Mutations in a minibinder against a DUF2288 protein

The target is a DUF2288 domain-containing protein from Gammaproteobacteria.

Target sequence: MSDSVDPNELNKAKLNLETAKIAWDDLQRYFASGHLLAVAPGLDIVTVAHSISIDDKAVVEGWLNEKKLGPVSDDQARNWHDQKADLWAVVVRPWVLVQDRN

Starting binder sequence: SSLREQKEEVREKLHQIHSKQLLKEMMELLGENEEAPGLSEKEKKRVLDKKKKKIKKKYDEKMKKYDREVDKAFQ

This is the structural model for those sequences.
């Protein structure tokens, strides 16, 4: 028989359904208001969103210290604007997480 | 490609369009929620979670409707 539903996997599946590819033009105002966090290409954005949603401070601080998670710089925002980039994104209050997989 | 493959391509395209629409609505809710005066951080979390649940239920119902219409069109 299949194992019972793992609450963490259920939450990740839910966040995966809420994750989508969106144009930088739709993200710009959240950059301006300081709500964007960039996720490094080697991380699973859904796993990051999950860890933030459950307030796993140790894991999140680890990613921040390793520079795998952090604010979007002005240079990166300008680059995404100029390239008319599409990014993967998901909302996890107070953040919109973004990841460039291109 | 086979008819089955065409059906799944249509289904995936519709799901991608609606996932993008869902994300845009979630982002609008975040913006409104973070600007709300007089709420504690705990209250903002609860309010956003409630509003997200309502929007997701709406989109889940739309996806079920579209899945049925795709099944019907390709039967």
């Amino acid at each position: 028989m299949s194992d019972s539903v793992d609450p963490n996997e259920l939450n990740k599946a839910k966040l995966n359904l809420e994750t989508a590819k969106i144009a930088w033009d739709d993200l710009q105002r959240y950059f301006a208001s300081g709500h964007l966090l960039a996720v490094a290409p080697g991380l699973d954005i859904v796993t990051v969103a999950h860890s933030i949603s459950i307030d796993d401070k140790a894991v999140v601080e680890g990613w921040l210290n390793e520079k795998k998670l952090g604010p979007v710089s002005d240079d990166q925002a300008r680059n995404w604007h100029d390239q008319k980039a599409d990014l993967w994104a998901v909302v996890v209050r107070p953040w919109v997480l973004v990841q460039d997989r291109n | 490609s086979s008819l089955r493959e065409q059906k799944e391509e249509v289904r995936e395209k519709l799901h991608q369009i609606h996932s993008k629409q869902l994300l845009k609505e979630m982002m609008e809710l975040l913006g409104e929620n973070e600007e709300a005066p007089g709420l504690s951080e705990k209250e903002k979390k609860r309010v956003l979670d409630k509003k997200k649940k309502k929007i997701k239920k709406k989109y889940d119902e739309k996806m079920k409707k579209y899945d049925r219409e795709v099944d019907k069109a390709f039967q």

All structures and binding changes here come from a model's assessment of each mutant, not from measurement.

What does L22Y+K24Y, in the binder's first helix, do to the starting design?

Result: The mutant comes out behind in the prediction, and the start remains the incumbent. Y22 adds a hydrogen bond to target E18, while Y24 replaces the salt bridge to target D26 with a hydrogen bond. Binder M27 loses target L27 and V91, and binder L30 also loses V91, so the tyrosines may disturb nearby nonpolar packing.

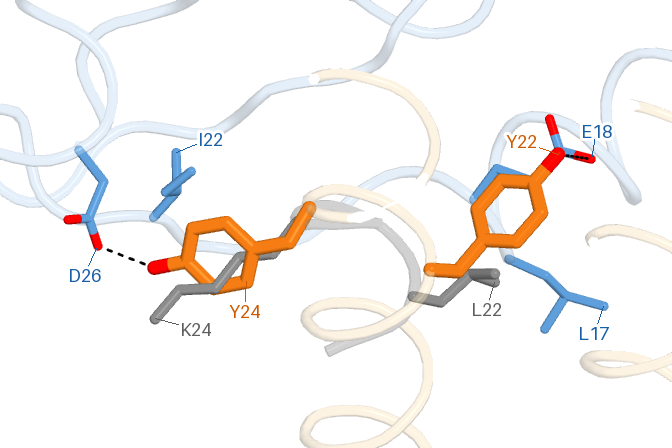
L22Y+K24Y is shown with old side chains in gray, new ones in orange, and target L17, E18, I22 and D26 in blue. In every panel, a dashed line is a polar contact in that particular model; only those that persist from model to model count as bonds in the text.

How does E41F, in the second helix, fare?

Result: It is predicted to be harmful. Phenylalanine lies against target R93 but cannot form the glutamate's salt bridge. Binder E34 also loses its bridge to R93, and binder L48 and M27 lose touch with target R93 and V91, respectively.

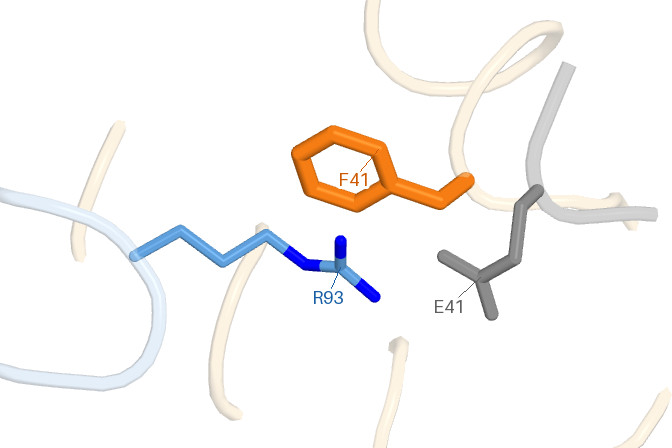
E41F beside target R93, with the old binder laid onto the new pose.

What follows from L14G+M63F, one mutation in each helix?

Result: The modelled interface improves, and this mutant becomes the incumbent. Binder position 14 has no steady target contact before or after, whereas F63 reaches target L17, which methionine did not reliably do. This nonpolar contact may outweigh the loss of the salt bridges from binder E34 and E41 to target R93, though neither mutation is tested alone.

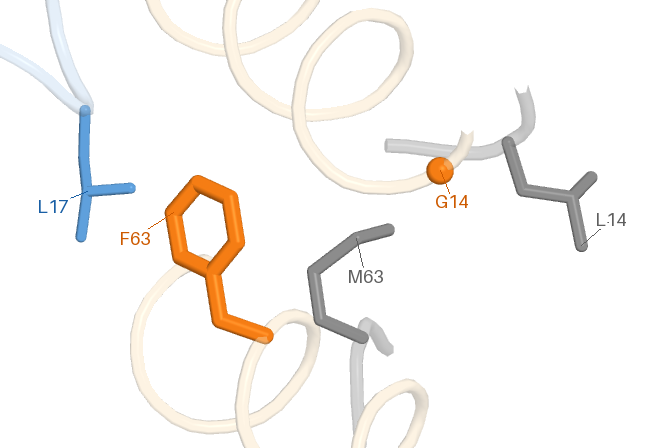
L14G+M63F with target L17.

What is the effect of S19N in the first helix?

Result: The mutant is expected to be a much weaker binder. Serine hydrogen-bonds to the backbone of target L17, while asparagine only grazes target L17 and A20. Binder F63 loses L17 and binder L23 loses target V90, although the salt bridges to target R93 return. A short hydroxyl side chain probably fits this close to the backbone better than a longer amide.

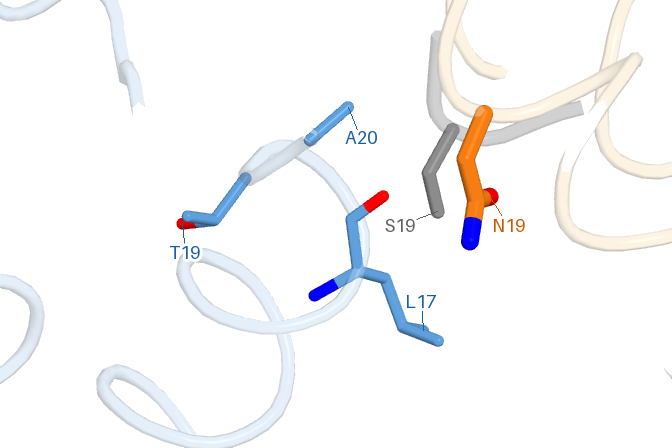
S19N with target L17, T19 and A20.

How does M26V+L48Q, spanning both helices, compare with the incumbent?

Result: It comes out far behind in the prediction. V26 still meets target V91, and Q48 keeps leucine's contact with target R93 while adding a hydrogen bond. The contacts do not explain so large a drop.

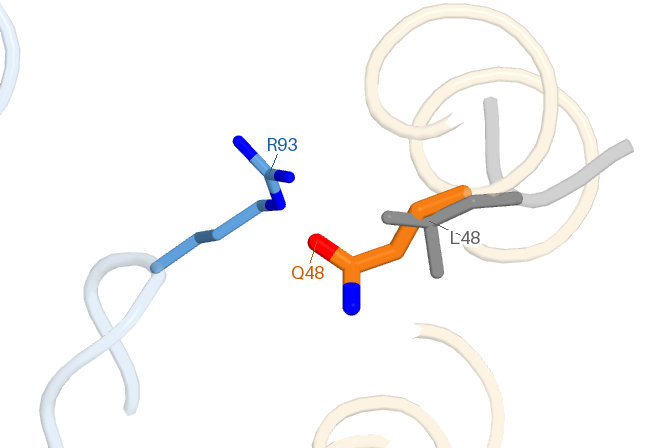
L48Q beside target R93.

What happens with M27H+L30I in the first helix?

Result: The modelled interface deteriorates sharply, and the binder can no longer be placed reliably. In the incumbent, M27 nestles among target I22, L27, Y30 and V91, and binder L30 rests against target R93 and P94. A polar ring may suit that nonpolar patch poorly, but the branching of I30 could also matter.

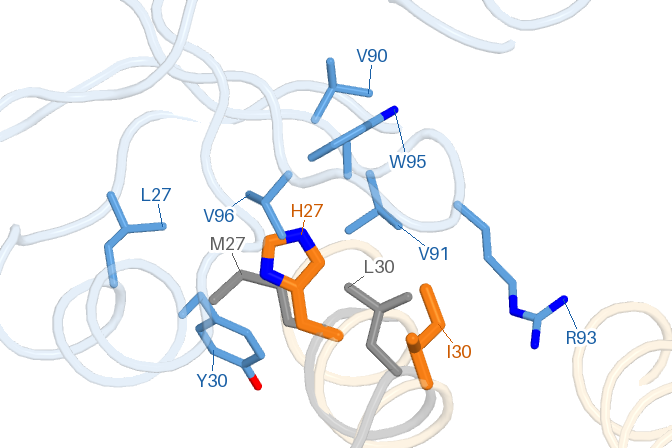
M27H+L30I laid onto the earlier design's pose, near target L27, Y30, V91, R93 and V96.

What about M27F on its own?

Result: It is predicted to be very harmful, leaving no trustworthy bound arrangement. Nonpolar character alone evidently does not suffice here. A rigid ring may not fit where flexible methionine lies between the target's side chains.

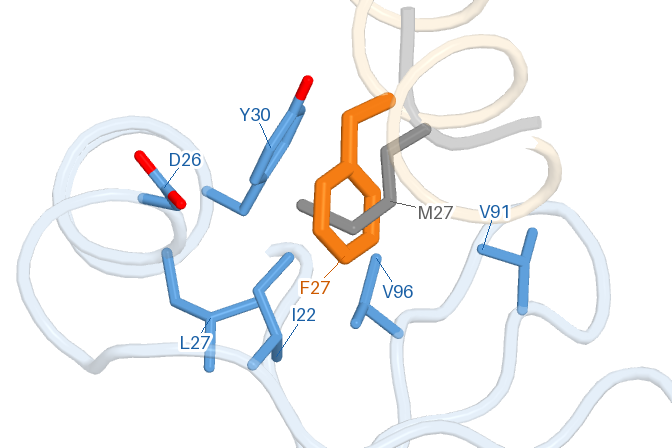
M27F among target I22, D26, L27, Y30, V91 and V96.

Where does K20E+L23M, also in the first helix, stand?

Result: This mutant is expected to be a far weaker binder, and its placement is uncertain. Binder K20 only brushed target A20 and K21, whereas binder L23 sat against target A20, I22, A89 and V90. That makes the loss of leucine the likelier cause, but the charge reversal cannot be excluded.

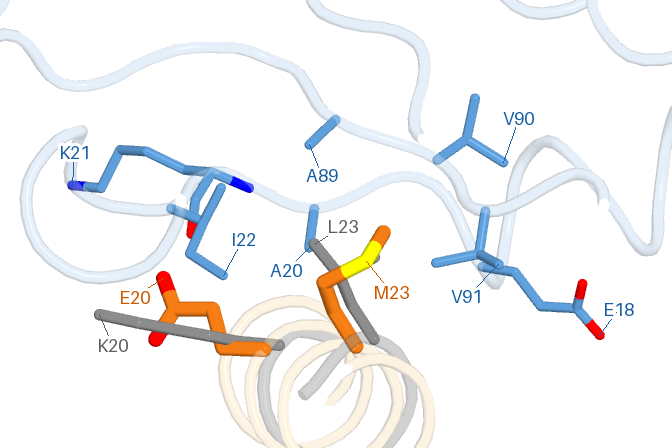
K20E+L23M with target A20, K21, I22, A89 and V90.

How does the design respond to K20T+K24H?

Result: The modelled interface deteriorates. T20 stays as marginal as the lysine was. H24 touches target I22 and D26 without the former salt bridge to D26, and binder M27 loses target V91. This pair alone does not show which change matters.

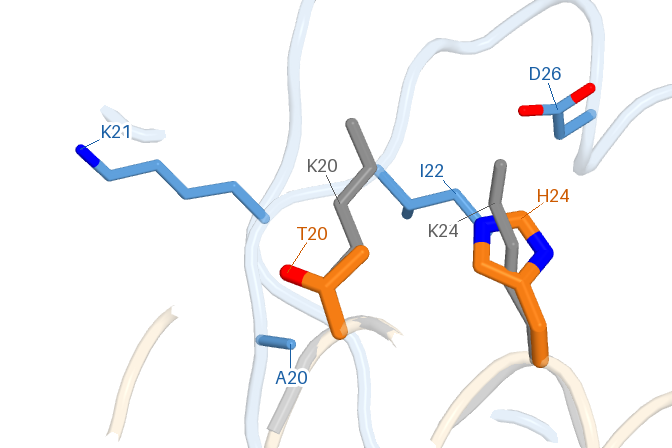
K20T+K24H with target A20, K21, I22 and D26.

What does L23F do by itself?

Result: The mutant falls far behind in the prediction, with no dependable docking position. Leucine's site on the target strands, formed by A20, I22, A89 and V90, appears too tight for an aromatic ring.

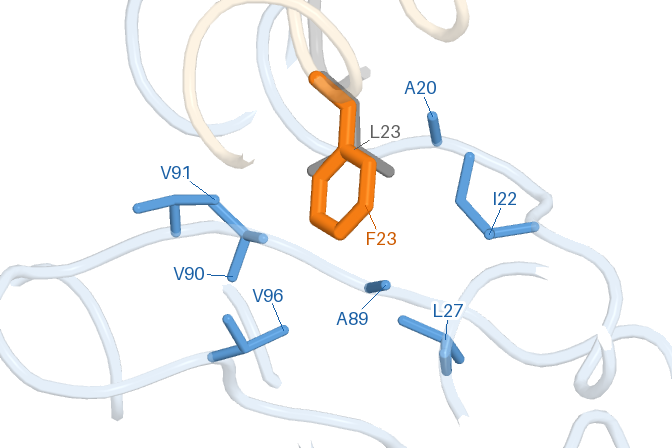
L23F among target A20, I22, A89, V90 and their neighbours.

How does H18L+N33V, in the first helix, turn out?

Result: The pair is predicted to be helpful and is carried forward. Neither new residue contacts the target steadily, and of the old ones only N33 skimmed target R93. Elsewhere, binder E34 and E41 regain their salt bridges to R93, and E34 again meets target H35. The benefit seems indirect, perhaps through how the helix sits, and cannot be assigned to either mutation.

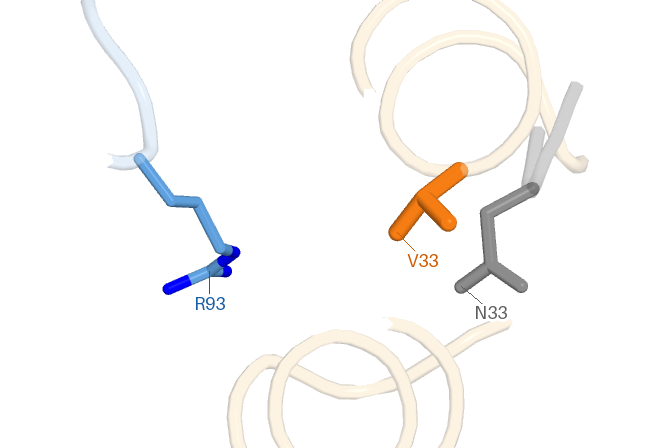
N33V near target R93.

What comes of L48I in the second helix?

Result: It is predicted to be harmless but brings no gain, so the incumbent stays. Isoleucine lies against target R93 as leucine does, in keeping with their similar size and chemistry.

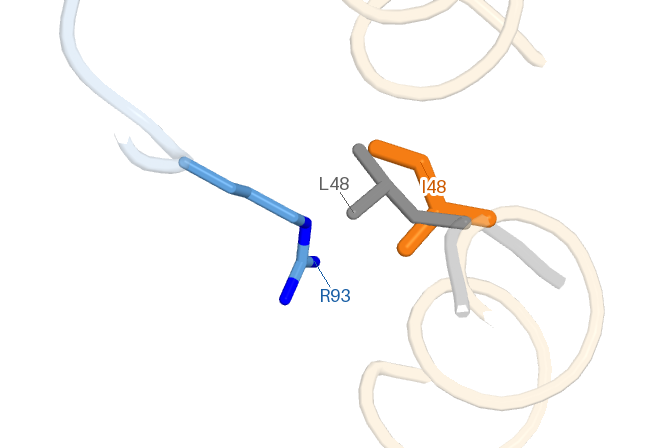
L48I beside target R93.

What is the outcome of L23D+L48A?

Result: A much weaker binder is expected, and the model finds no convincing placement. Aspartate would put a charge into the nonpolar target site that binder L23 filled, which is probably costly. Alanine may also fall short of target R93, which binder L48 touched.

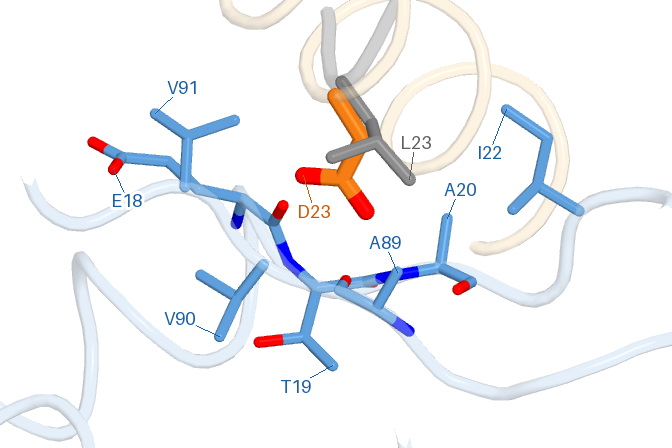
L23D laid onto the earlier design's pose, near target A20, I22, A89 and V90.

And how does L48W fare?

Result: It comes out ahead in the prediction and joins the incumbent. Tryptophan keeps the contact with target R93 and extends to target V91, while binder K56 gains packing against target E18. The broad ring plausibly spans a surface that leucine and isoleucine only partly cover.

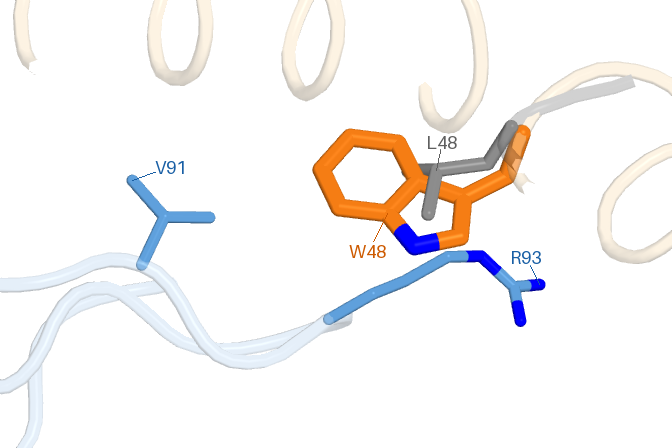
L48W with target V91 and R93.

What does K56R+Y66L do in the second helix?

Result: The modelled interface holds about level, and the pair is not kept. R56 preserves the salt bridge to target E18 and also touches target K14, and binder M26 gains contact with E18. Binder position 66 has no steady contact either way. Either positive side chain seems adequate opposite E18.

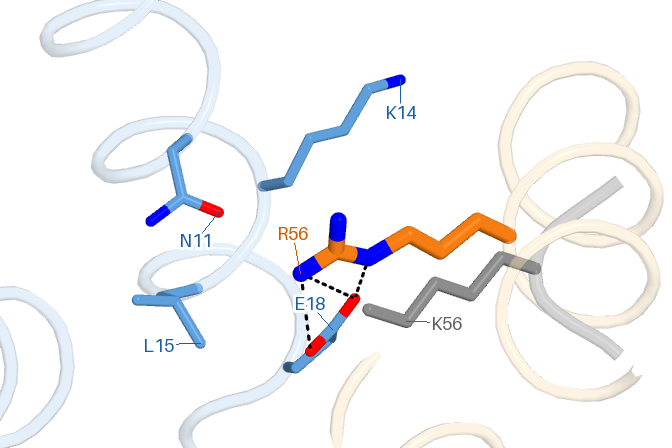
K56R with target N11, K14, L15 and E18.

How does K24N+K44S, replacing a lysine in each helix, compare?

Result: It roughly ties in the prediction, leaving the incumbent in place. N24 gives up the salt bridge to target D26 and only grazes target I22. S44, like the lysine before it, hardly reaches target R93. The D26 bridge appears to contribute little.

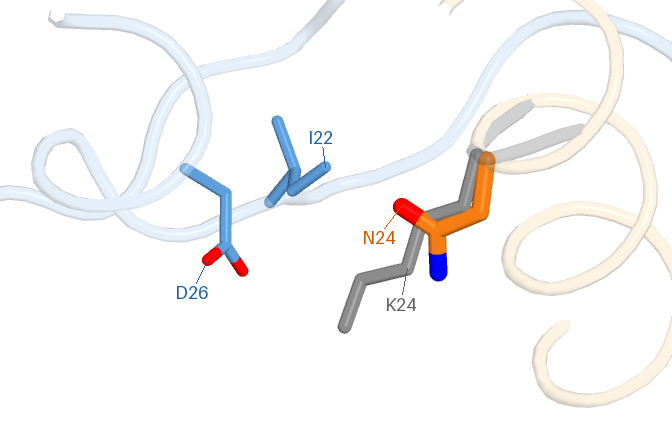
K24N with target I22 and D26.

What happens with K24A alone?

Result: It is predicted to be harmless, though it is not adopted. Alanine makes no lasting contact with target I22 or D26, so the lysine's contacts look dispensable. The earlier setbacks involving K24Y and K24H therefore more likely reflect their rings or their partner mutations than the missing salt bridge.

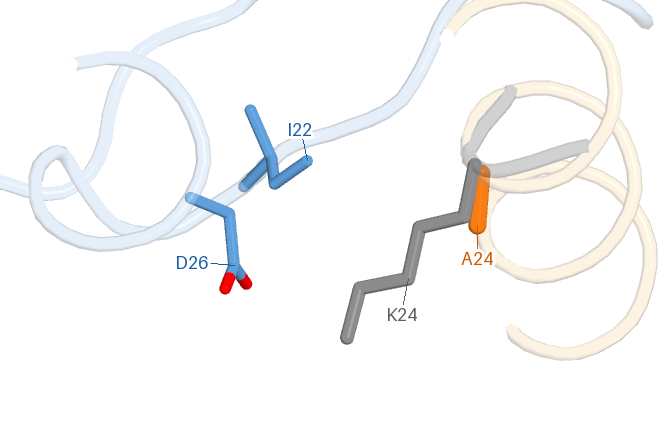
K24A with target I22 and D26.

What is the effect of H15Y+V33T in the first helix?

Result: The mutant is expected to bind about as well as the incumbent, which stays. Y15 settles against target L17, which histidine only brushed, and T33 loses valine's faint contact with target R93. An added contact need not bring a predicted gain.

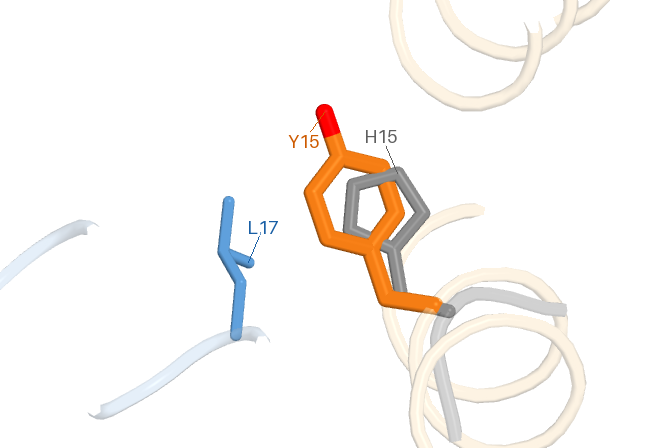
H15Y beside target L17.

Where does M27I+E35S, in the same helix, land?

Result: It comes out about even in the prediction and is not carried forward. I27 keeps the packing and backbone hydrogen bond with target Y30, and touches target V96 in place of I22, L27 and V91. S35 loses a glancing contact with target S33. Binder position 27 seems to accept another aliphatic side chain more readily than a ring.

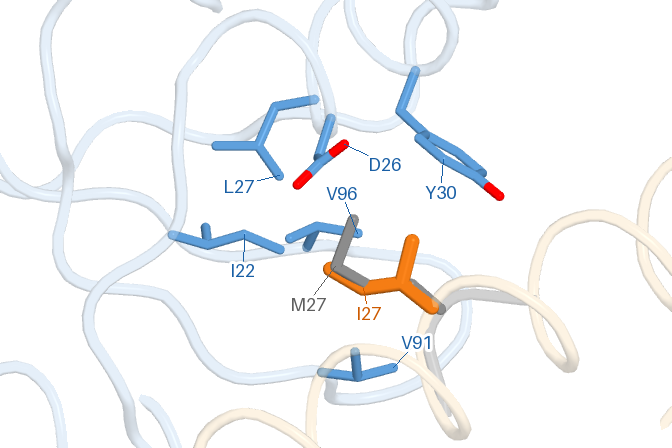
M27I among target I22, D26, L27, Y30, V91 and V96.

The best design overall carries L14G+H18L+N33V+L48W+M63F. Its interface is modelled with confidence, and it is expected to be a much stronger binder than the start.

Final binder sequence: SSLREQKEEVREKGHQILSKQLLKEMMELLGEVEEAPGLSEKEKKRVWDKKKKKIKKKYDEKFKKYDREVDKAFQ

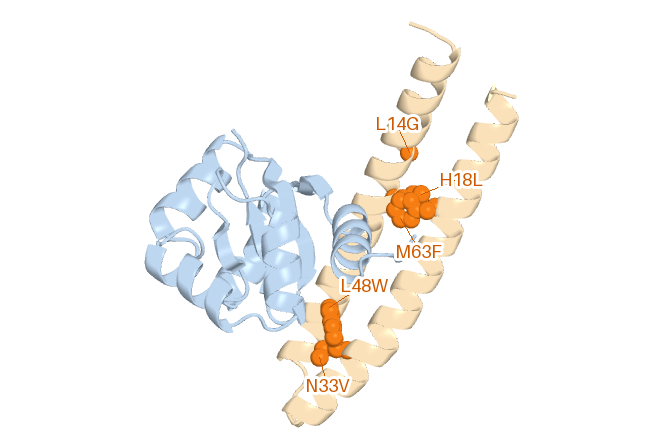
The final complex, with the target in pale blue, the binder in pale orange and side chains that differ from the start as orange spheres.

Against this target, the predictions favor a binder with a close-fitting aliphatic centre. That means leucine at binder position 23, against target A20, I22, A89 and V90, and methionine or isoleucine at binder position 27, beside target Y30. They also favor serine at binder position 19, bonded to the backbone of target L17, and tryptophan at 48, across target V91 and R93. Binder F63 against target L17 belongs to a favorable pair, and binder M26 and L30 seem worth keeping, though each was changed only alongside another residue.

Around that centre, the favored design sets binder E34 and E41 opposite target R93, and a positive side chain at 56 opposite target E18, while the salt bridge from binder position 24 is optional. The predictions argue against phenylalanine at binder positions 23, 27 or 41 and asparagine at 19. On the less certain evidence of paired mutations, they also disfavor methionine or aspartate at 23, histidine at 27 and rings at 24.